A lysine flanked by two methionines is the most distinctive residue of this site on the biotin carboxyl carrier protein of acetyl-CoA carboxylase from Actinomycetes. In this protein family, the lysine of that motif carries the biotin. The binder is an antibody Fv, with heavy (HC) and light (LC) chains each numbered sequentially; residues without a chain label belong to the target. All structures and outcomes here reflect a computed view of the interface, and none comes from an experiment.

Target sequence: MCAPMIGTFYHAPEPGAPPYVSVGDTITPGQPIGILEVMKMMSPVEADVAGRVVEILAADGTAVEFQQRLIAVEPA

Starting design: VH: QVQLQESGGGLVNLGGSMTLSCVASGFYFHLYFMSWVRQTPEKTLELVAAITGIKGEIYYPDTLKGRVTISRDNAKKTLYLQMSSLNFEDTALYYCARLDIAEMAFAYWGQGTTVTVSS VL: DIELTQSPPSLPVSLGDQVSISCRSSQSLLHSNGFTYLHWYLQKPGQSPKLVIYKVSNRLSGVPDRFSGSGSGTDFTLKISRVAAEDLGLYFCSQTVELLPTFGSGTKLEIK

Backbone model:
């Protein structure tokens, strides 16, 4: 799962909220896995594949580049 | 699937007020940058108002400030536009649109609701 | 506000023609993050606008490869290499380099 745009990546919808996904979670296409802030516009990053989350690669609240890997997913 | 459905349009008198609604489904509404965009009878597209996801920061074009209010009810997944002091140039087809960050563009639009200002 | 001017305002064509639509911006659409936020929409009669090209030259999924976008800075072009009936309608360029998106003046692609 890669960043669709350059921006700041967040694991949860707001500070203190549970993260959208954790290692070991099963995800489905269209499921939010994080939030990307681009030029003050916040939008979910949605899964494009089904599978199990094996690693969270991008840290919460950090800048990410276009196509930077955000999470590693073992395909279903 | 993403769906946006506008309502609340119709005939309204010069100087009047009205509120438009846009009911959203098929996505996590509260997270998305949402906008009202109108199309005039001359077919010109104009942004009317925008509201960010999460923080709810609001943006209006200078020409409409003071006459329009955008709001959202995230529990009802509904976007609102209140307009006051209506004049003939407010006659338009009003669209609800969702901005998607991969494109940084409005990838989803509703069908629109028509507002007609008459004397 | 960033002003977008399209030319021509009307473009009569025969099916199979190659056409170009121009969009000129009052200021650069290149953001400091290195991306240029210029997009193209097609509105077919009786329909809502549909995104066709985003960030200058990227086709949205399902858009035929006869559509191509190009340009930089303030000058942009949408090219359609073999106009089909489903390509007729109103074309708008749009910018999202700033939080108040704006739309171009429009170009009507229609049969001669």
């Amino acid at each position: 799962m890669c960043a669709p745009m350059i921006g700041t990546f967040y694991h949860a919808p707001e500070p203190g909220a549970p993260p959208y996904v954790s290692v070991g979670d099963t995800i489905t296409p269209g499921q939010p896995i994080g939030i990307l802030e681009v030029m003050k516009m916040m939008s979910p990053v949605e899964a494009d594949v089904a599978g199990r989350v094996v690693e969270i690669l991008a840290a919460d609240g950090t800048a990410v580049e276009f196509q930077q890997r955000l999470i590693a997913v073992e395909p279903a | 699937q993403v769906q946006l459905q506008e309502s609340g349009g119709g005939l309204v008198n010069l100087g009047g007020s009205m509120t438009l609604s846009c009911v959203a489904s098929g996505f996590y509404f509260h997270l998305y940058f949402m906008s009202w965009v109108r199309q005039t009878p001359e077919k010109t597209l104009e942004l009317v108002a925008a509201i960010t996801g999460i923080k709810g920061e609001i943006y209006y074009p200078d020409t409409l400030k003071g006459r329009v209010t955008i709001s959202r009810d995230n529990a009802k997944k509904t976007l609102y536009l209140q307009m006051s002091s209506l004049n003939f140039e407010d006659t338009a087809l009003y669209y609800c649109a969702r901005l998607d960050i991969a494109e940084m563009a409005f990838a989803y639009w509703g069908q629109g609701t028509t507002v007609t200002v008459s004397s | 506000d960033i002003e977008l001017t399209q030319s021509p305002p009307s473009l009569p064509v025969s099916l199979g023609d190659q056409v170009s639509i121009s969009c000129r911006s009052s200021q650069s659409l290149l953001h400091s993050n290195g991306f240029t936020y210029l997009h193209w929409y097609l509105q077919k009669p009786g329909q809502s606008p549909k995104l066709v090209i985003y960030k200058v030259s990227n086709r949205l999924s399902g858009v035929p490869d006869r559509f191509s976008g190009s340009g930089s800075g303030t000058d942009f072009t949408l090219k359609i290499s073999r106009v089909a009936a489903e390509d007729l309608g109103l074309y708008f360029c749009s910018q999202t380099v700033e939080l108040l998106p704006t739309f171009g003046s429009g170009t009507k692609l229609e049969i001669k």

In the starting model, HC F33, HC L99, HC M104 and LC L99 surround target M41, next to the lysine, K40. The HC loops also cover the strand residues I35, L36, V38 and M42 to P44, while CDR-L1 meets M5, I6, M39 and F66. Each variant is built on the current lead, initially this design, and compared with it.

The first variant combines HC L31V in CDR-H1 with HC I54H in CDR-H2. The leucine touches target Y20, I35 and P44, and the isoleucine I35 and M42. All told, the variant is predicted to bind more weakly. No reliable placement on the target emerges, so contacts cannot explain the result.

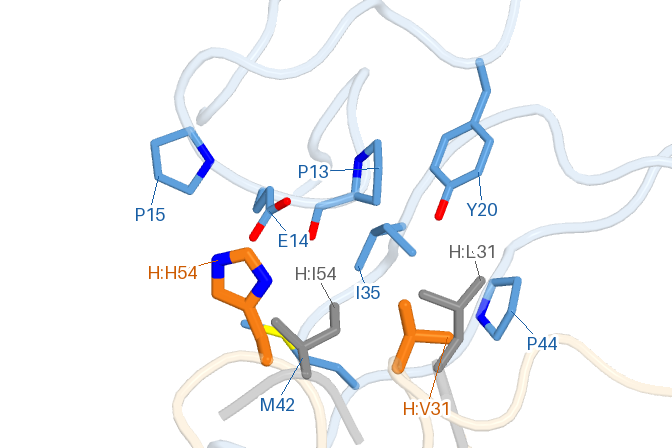
HC L31V and I54H near target Y20, I35, M42 and P44, with old side chains gray, new ones orange and target residues blue. Throughout, dashed lines are the polar contacts of just the one model drawn; the text counts only contacts that most of the models share.

HC Y59E in CDR-H2 and HC A102M in CDR-H3 replace residues that only graze target K40 and P4, respectively. The pair seems to leave predicted affinity intact, and the lead stands. The glutamate finds no stable partner and the methionine rests on P4, while LC N33 loses I6 and LC F35 loses M5 and F66. Gain and loss may cancel.

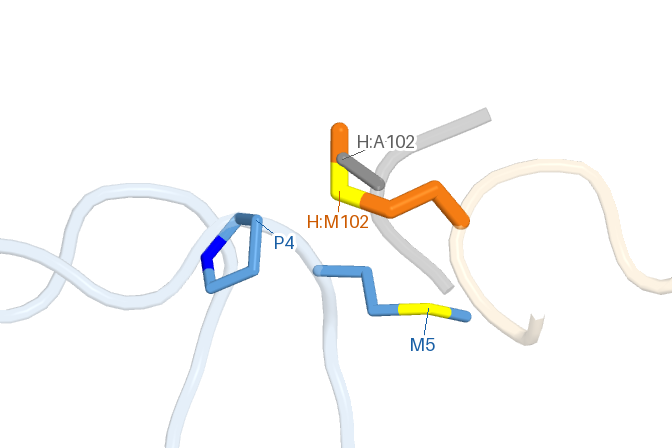
HC A102M beside target P4 and M5.

HC H30G, HC I101V and LC Y37F come together. The histidine has no lasting target contact, the CDR-H3 isoleucine touches L36, V38 and S43, and the CDR-L1 tyrosine touches M5 and M39. In the model, this variant binds more strongly than the current lead, and all three changes are carried forward. HC G30 stays uninvolved and LC F37 keeps the same partners, but HC V101 adds M41, M42 and a backbone hydrogen bond to S43. HC Y32 exchanges its hydrogen bond to E46 for packing against S43. The smaller valine may let the loop settle closer to the strand, although no change is isolated.

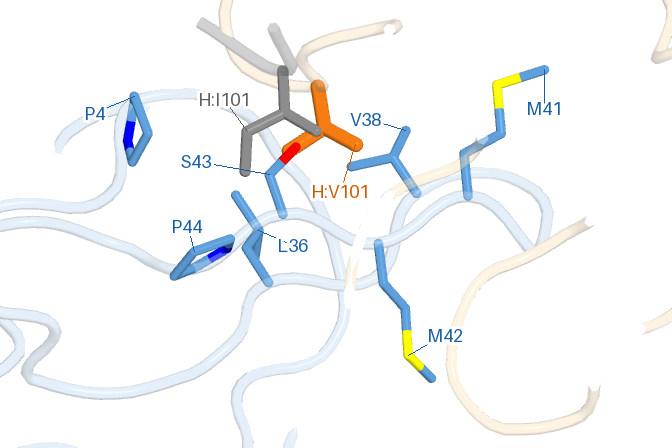
HC I101V among target L36, V38, M41, M42 and S43.

LC N33E alters a CDR-L1 contact with target I6, and LC L99G removes a CDR-L3 side chain lying against M41. Together they compromise predicted affinity. The glutamate still meets I6, but the glycine only brushes M39 and M41, and HC M104 loses the contact with M39 that it has in the lead. Thinner packing around the methionines, or a charge beside I6, could be responsible.

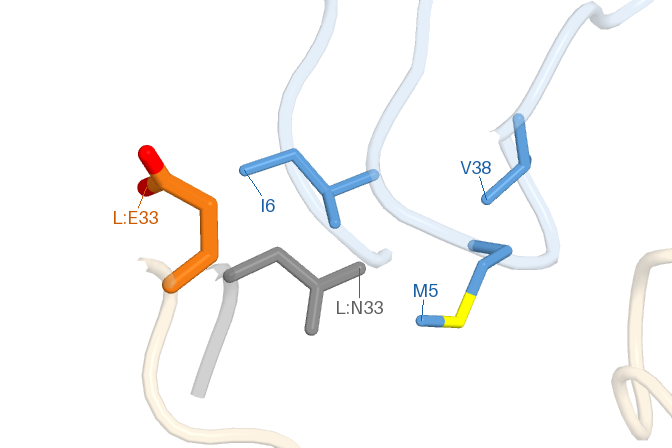
LC N33E near target M5, I6 and V38.

HC V101G removes the valine that touches target L36, V38 and M41 to S43, while LC F37Y restores a hydroxyl beside M5 and M39. Computed affinity, with the current lead as reference, decreases sharply. The model yields no dependable pose, so the idea that glycine leaves a gap and loosens CDR-H3 remains conjecture.

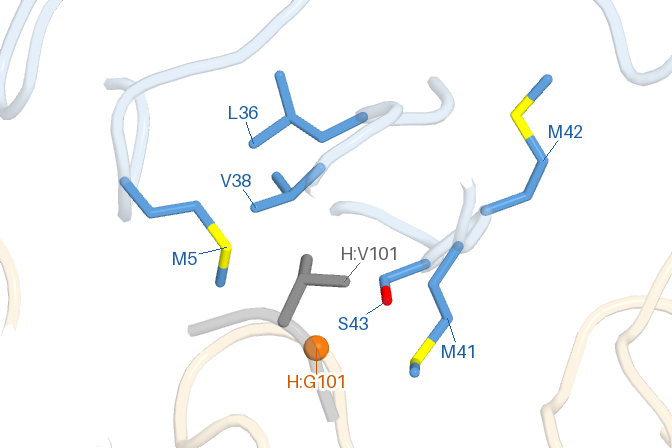
HC V101G with target L36, V38, M41, M42 and S43.

LC F37Y is next combined with HC Y28W and HC I58K. The phenylalanine touches target M5 and M39, the CDR-H1 tyrosine touches P32, and the CDR-H2 isoleucine has no regular partner. With these changes, the modelled binder appears to bind less tightly. Each position keeps its contact pattern, while HC L31 gains Y20, HC Y32 bonds to E46 and HC F33 forms a backbone hydrogen bond with M42. These additions do not explain the decline.

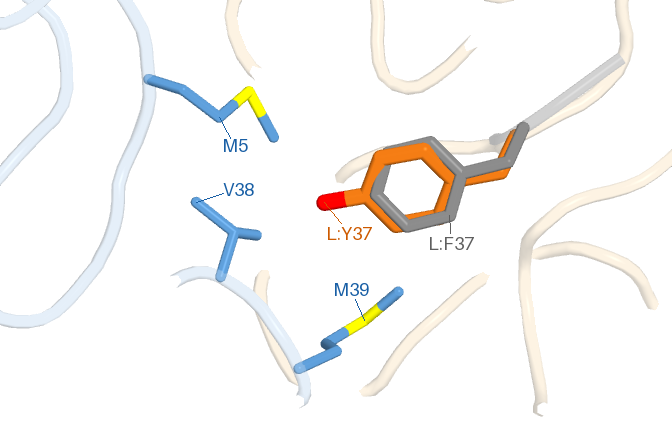
LC F37Y beside target M5, V38 and M39.

HC F33W enlarges the CDR-H1 ring on target M41, and HC E57Y replaces a CDR-H2 glutamate that forms a salt bridge with K40. Overall, the variant is expected to bind more weakly. The tryptophan stays on M41, the tyrosine makes no persistent contact, and HC Y32 regains E46. Crowding at M41 and loss of the charge pair are both plausible causes.

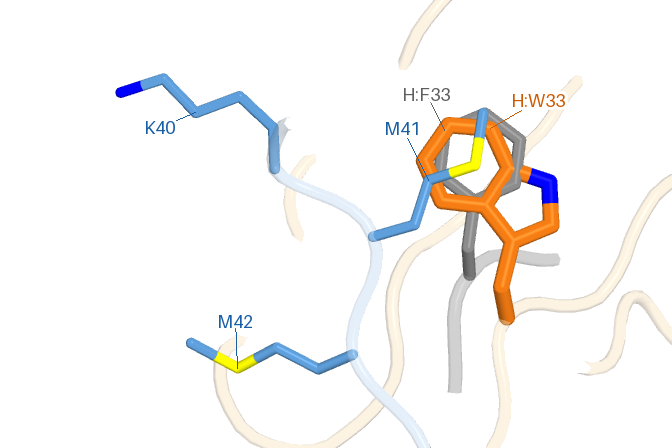
HC F33W next to target K40, M41 and M42.

LC H31D changes only the CDR-L1 histidine that rests against target M39. It seems to diminish predicted affinity. The aspartate holds no stable contact, and HC M104 also loses M39. A short, charged side chain is probably a poor substitute for a ring against the nonpolar surface of methionine.

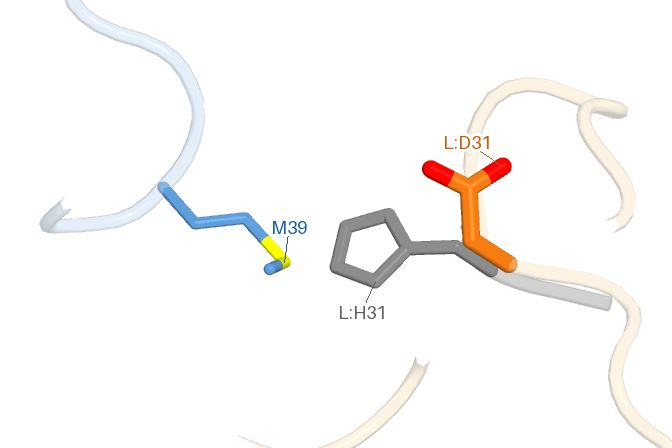
LC H31D beside target M39.

HC M104E places a charge in CDR-H3 where methionine touches target V38, M39 and M41. The variant is computed to bind less strongly than the current lead. The glutamate retains only V38; among other shifts, HC V101 loses V38 and HC I54 loses M42. The likely cost is that of stripping water from a carboxylate in a hydrophobic patch that offers it no partner.

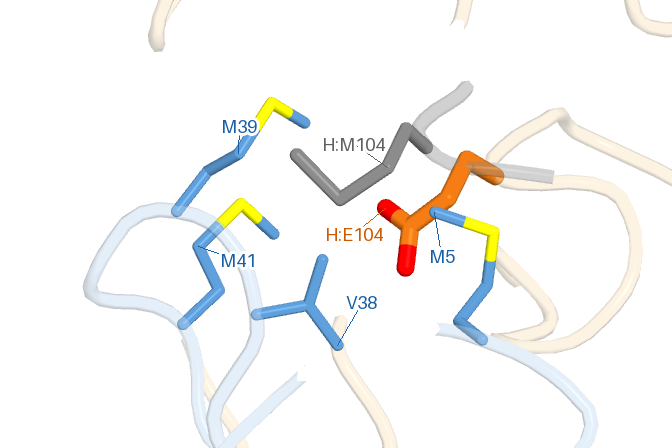
HC M104E among target M5, V38, M39 and M41.

HC F33I, LC H31F and, in CDR-L2, LC K55M each replace a residue touching a target methionine: M41, M39 and M5, respectively. The combination compromises modelled affinity. Each new side chain keeps its partner, but HC V101 loses L36 and M41, HC Y32 trades S43 for E46, and HC L31 reaches P32. Hydrophobicity alone thus seems insufficient, perhaps because altered shapes disturb neighbouring packing.

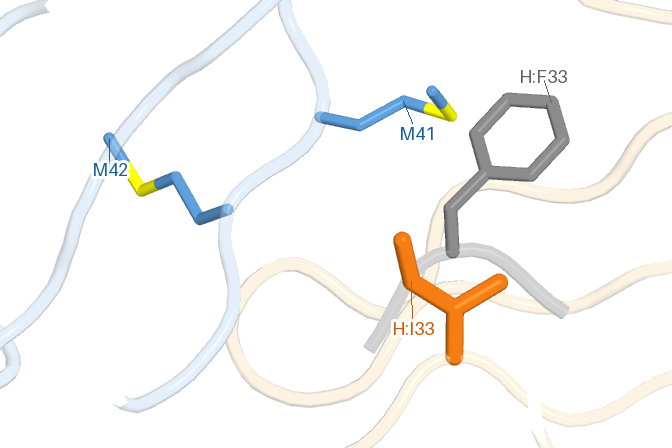
HC F33I beside target M41 and M42.

HC Y28L, HC V101I and LC F35Y alter, in order, the contact with target P32, the valine on L36, V38 and M41 to S43, and the CDR-L1 ring on M5, I6 and F66. Predicted affinity decreases relative to the current lead. The leucine keeps P32, but the isoleucine touches only S43, without the backbone hydrogen bond, and the tyrosine loses F66. This fits a space too tight for isoleucine, though the other changes may contribute.

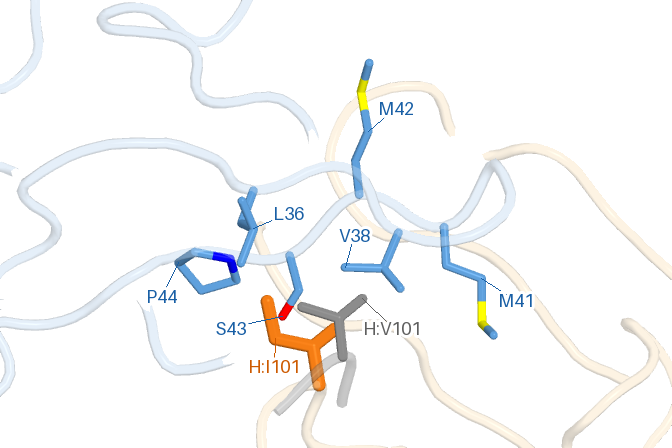
HC V101I near target L36, V38, M41, M42 and S43.

HC L31G deletes a side chain that now lies on target I35 and P44. With it, the binder appears in the model to bind just as tightly, and the lead is unchanged. The glycine merely skims M42, S43 and P44, and HC M104 loses M39. HC Y28, however, gains packing on Y20 and P44 and a hydrogen bond to Y20, which may compensate.

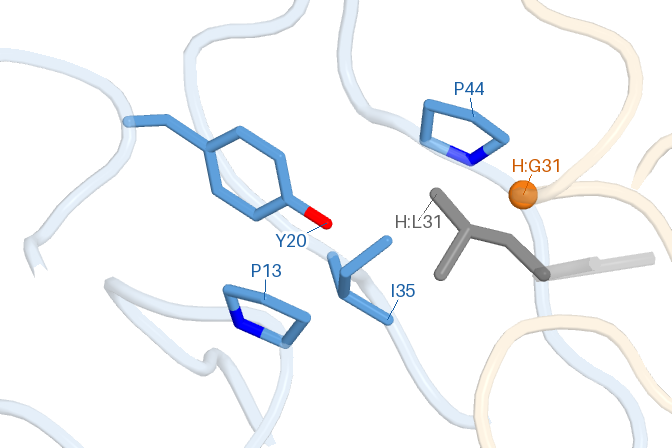
HC L31G with target Y20, I35 and P44.

HC E57D shortens the partner of target K40, HC V101G again removes the valine along the strands, and HC A107S changes a CDR-H3 residue with no sustained contact. Taken together, they are predicted to weaken binding. Neither aspartate nor serine engages the target, and the glycine only grazes M5 and S43, without the backbone hydrogen bond. Lost valine packing is a likely cause, confounded by the lost salt bridge.

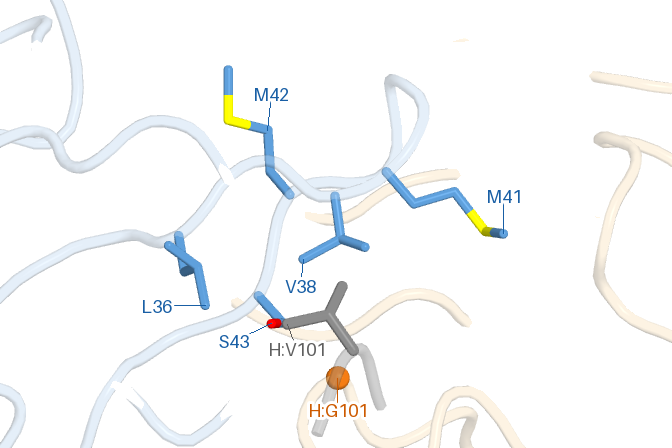
HC V101G facing target L36, V38 and M41 to S43.

LC L99K puts a lysine in place of the leucine on target M41. It seems to leave computed affinity intact and is not carried forward. The new side chain lies against K40 despite their like charges. Its long aliphatic stem may supply some of the packing that glycine could not.

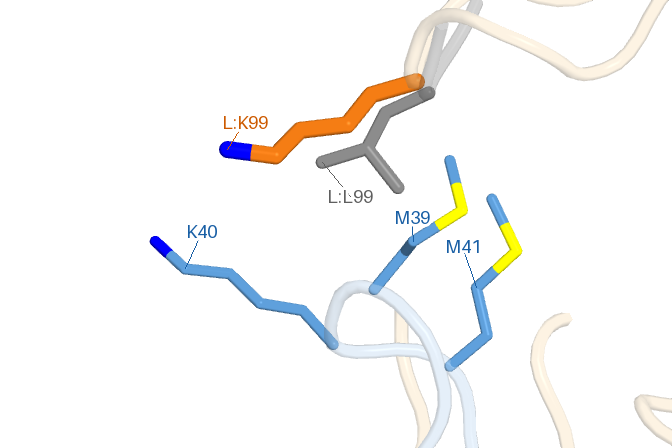
LC L99K beside target M39, K40 and M41.

HC L31V and HC I54H return on the current lead, where the leucine touches target I35 and P44 and the isoleucine P13 and M42. The variant is predicted to bind more strongly and becomes the lead. The valine keeps both partners, the histidine keeps M42, and HC Y28 gains P44. Because the same pair was unfavorable in the starting design, its value evidently depends on the three changes adopted since, possibly through a different seating of the HC loops.

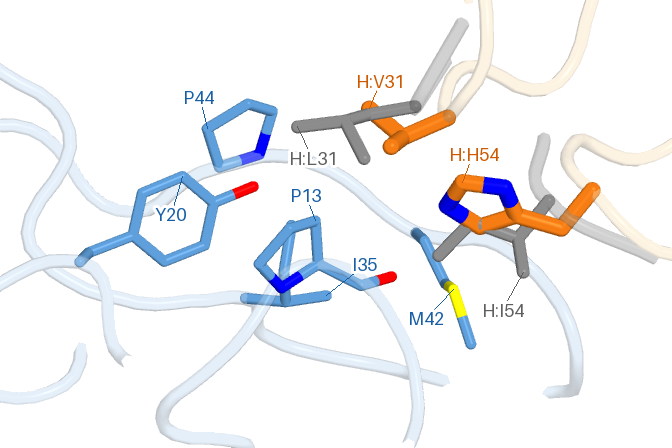
HC L31V and I54H near target P13, I35, M42 and P44.

HC Y32W enlarges the CDR-H1 ring lying on target S43 and P44. The change boosts predicted affinity and is kept. Tryptophan has the same partners, while HC F33 and HC T52 gain hydrogen bonds to the M42 backbone and HC Y28 reaches Y20. HC E57 loses its salt bridge to K40, and HC M104 loses M39. The broader ring may position the loops better along the strand edge, outweighing those losses.

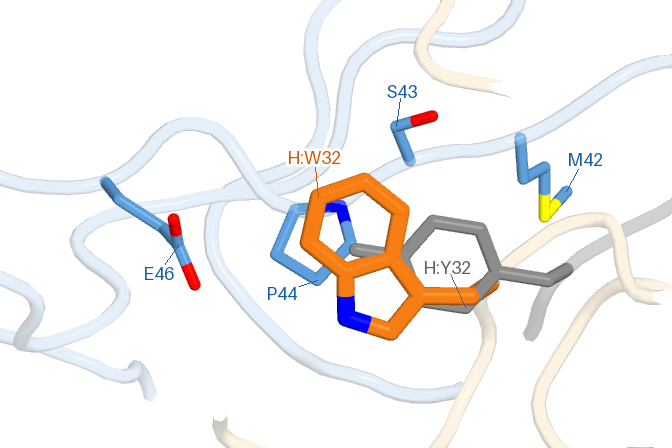
HC Y32W with target M42, S43, P44 and E46.

LC F37W enlarges the ring lying on target M5 and M39. Against the current lead, modelled affinity falls steeply. No trustworthy pose is obtained, so there are no new contacts to interpret. The indole may simply be too bulky for this position.

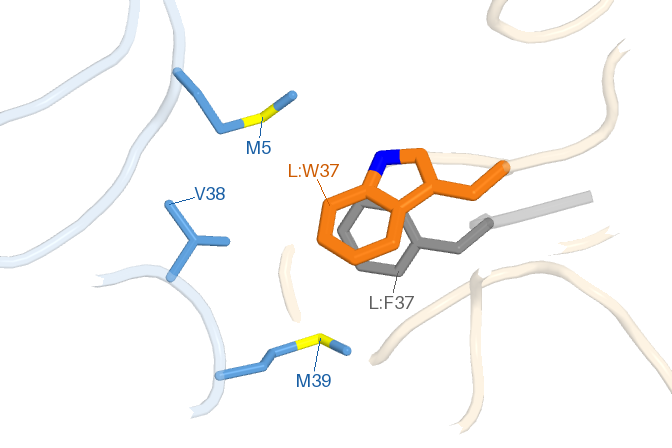
LC F37W near target M5, V38 and M39.

LC K55L replaces a lysine that by now makes only glancing contact with target M5. With this change, the binder is predicted to bind far less tightly. The leucine does settle against M5, but HC Y28 loses Y20, and hydrogen bonds from HC T52 to M42 and from HC H54 to E14 disappear. Losses so far away suggest that the local contact comes at the price of shifting the whole Fv.

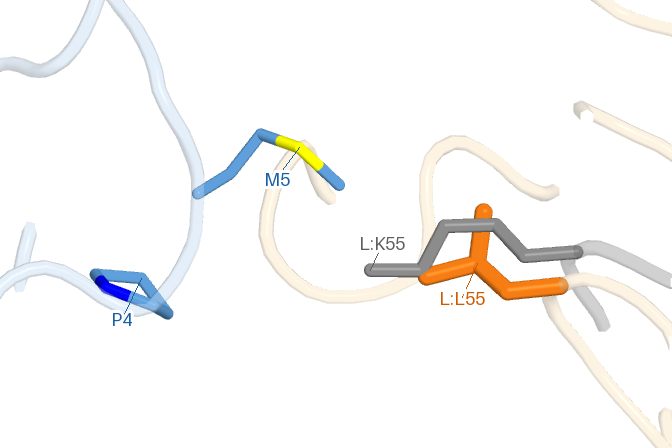
LC K55L beside target P4 and M5.

The best design overall carries HC H30G, L31V, Y32W, I54H and I101V together with LC Y37F. It is predicted to bind far more strongly than the starting design, and its interface is modelled with confidence.

Final design: VH: QVQLQESGGGLVNLGGSMTLSCVASGFYFGVWFMSWVRQTPEKTLELVAAITGHKGEIYYPDTLKGRVTISRDNAKKTLYLQMSSLNFEDTALYYCARLDVAEMAFAYWGQGTTVTVSS VL: DIELTQSPPSLPVSLGDQVSISCRSSQSLLHSNGFTFLHWYLQKPGQSPKLVIYKVSNRLSGVPDRFSGSGSGTDFTLKISRVAAEDLGLYFCSQTVELLPTFGSGTKLEIK

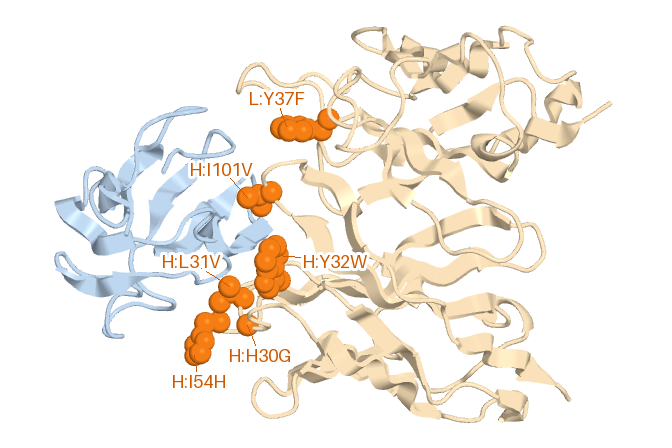
The whole final complex, with the target pale blue, the binder pale orange and side chains that differ from the start as orange spheres.

For this target, the predictions favor closely fitted, uncharged side chains around the methionines, supported by hydrogen bonds along the strand at M42 and S43. In CDR-H3 this means valine at HC 101, against L36, V38 and M41 to S43, and methionine at HC 104, against V38 and M41. In CDR-H1 it means tryptophan at HC 32 over S43 and P44, and phenylalanine at HC 33 on M41. The favored light chain covers M5, I6, M39 and F66 with moderately sized rings, LC H31, F35 and F37, and keeps lysine at LC 55. Valine at HC 31 with histidine at HC 54 helps only in the later background, while glycine at HC 31 and lysine at LC 99 are tolerated.

Single changes argue against acidic residues at HC 104 and LC 31, tryptophan at LC 37 and leucine at LC 55. Combined changes argue, less directly, against glycine or isoleucine at HC 101, tyrosine at LC 37 and replacement of HC F33. An added contact is a poor guide by itself: the hydrogen bond from HC Y32 to target E46 recurs in variants predicted to bind more weakly. The predictions instead favor side chains sized so that their neighbours can also stay seated on the target.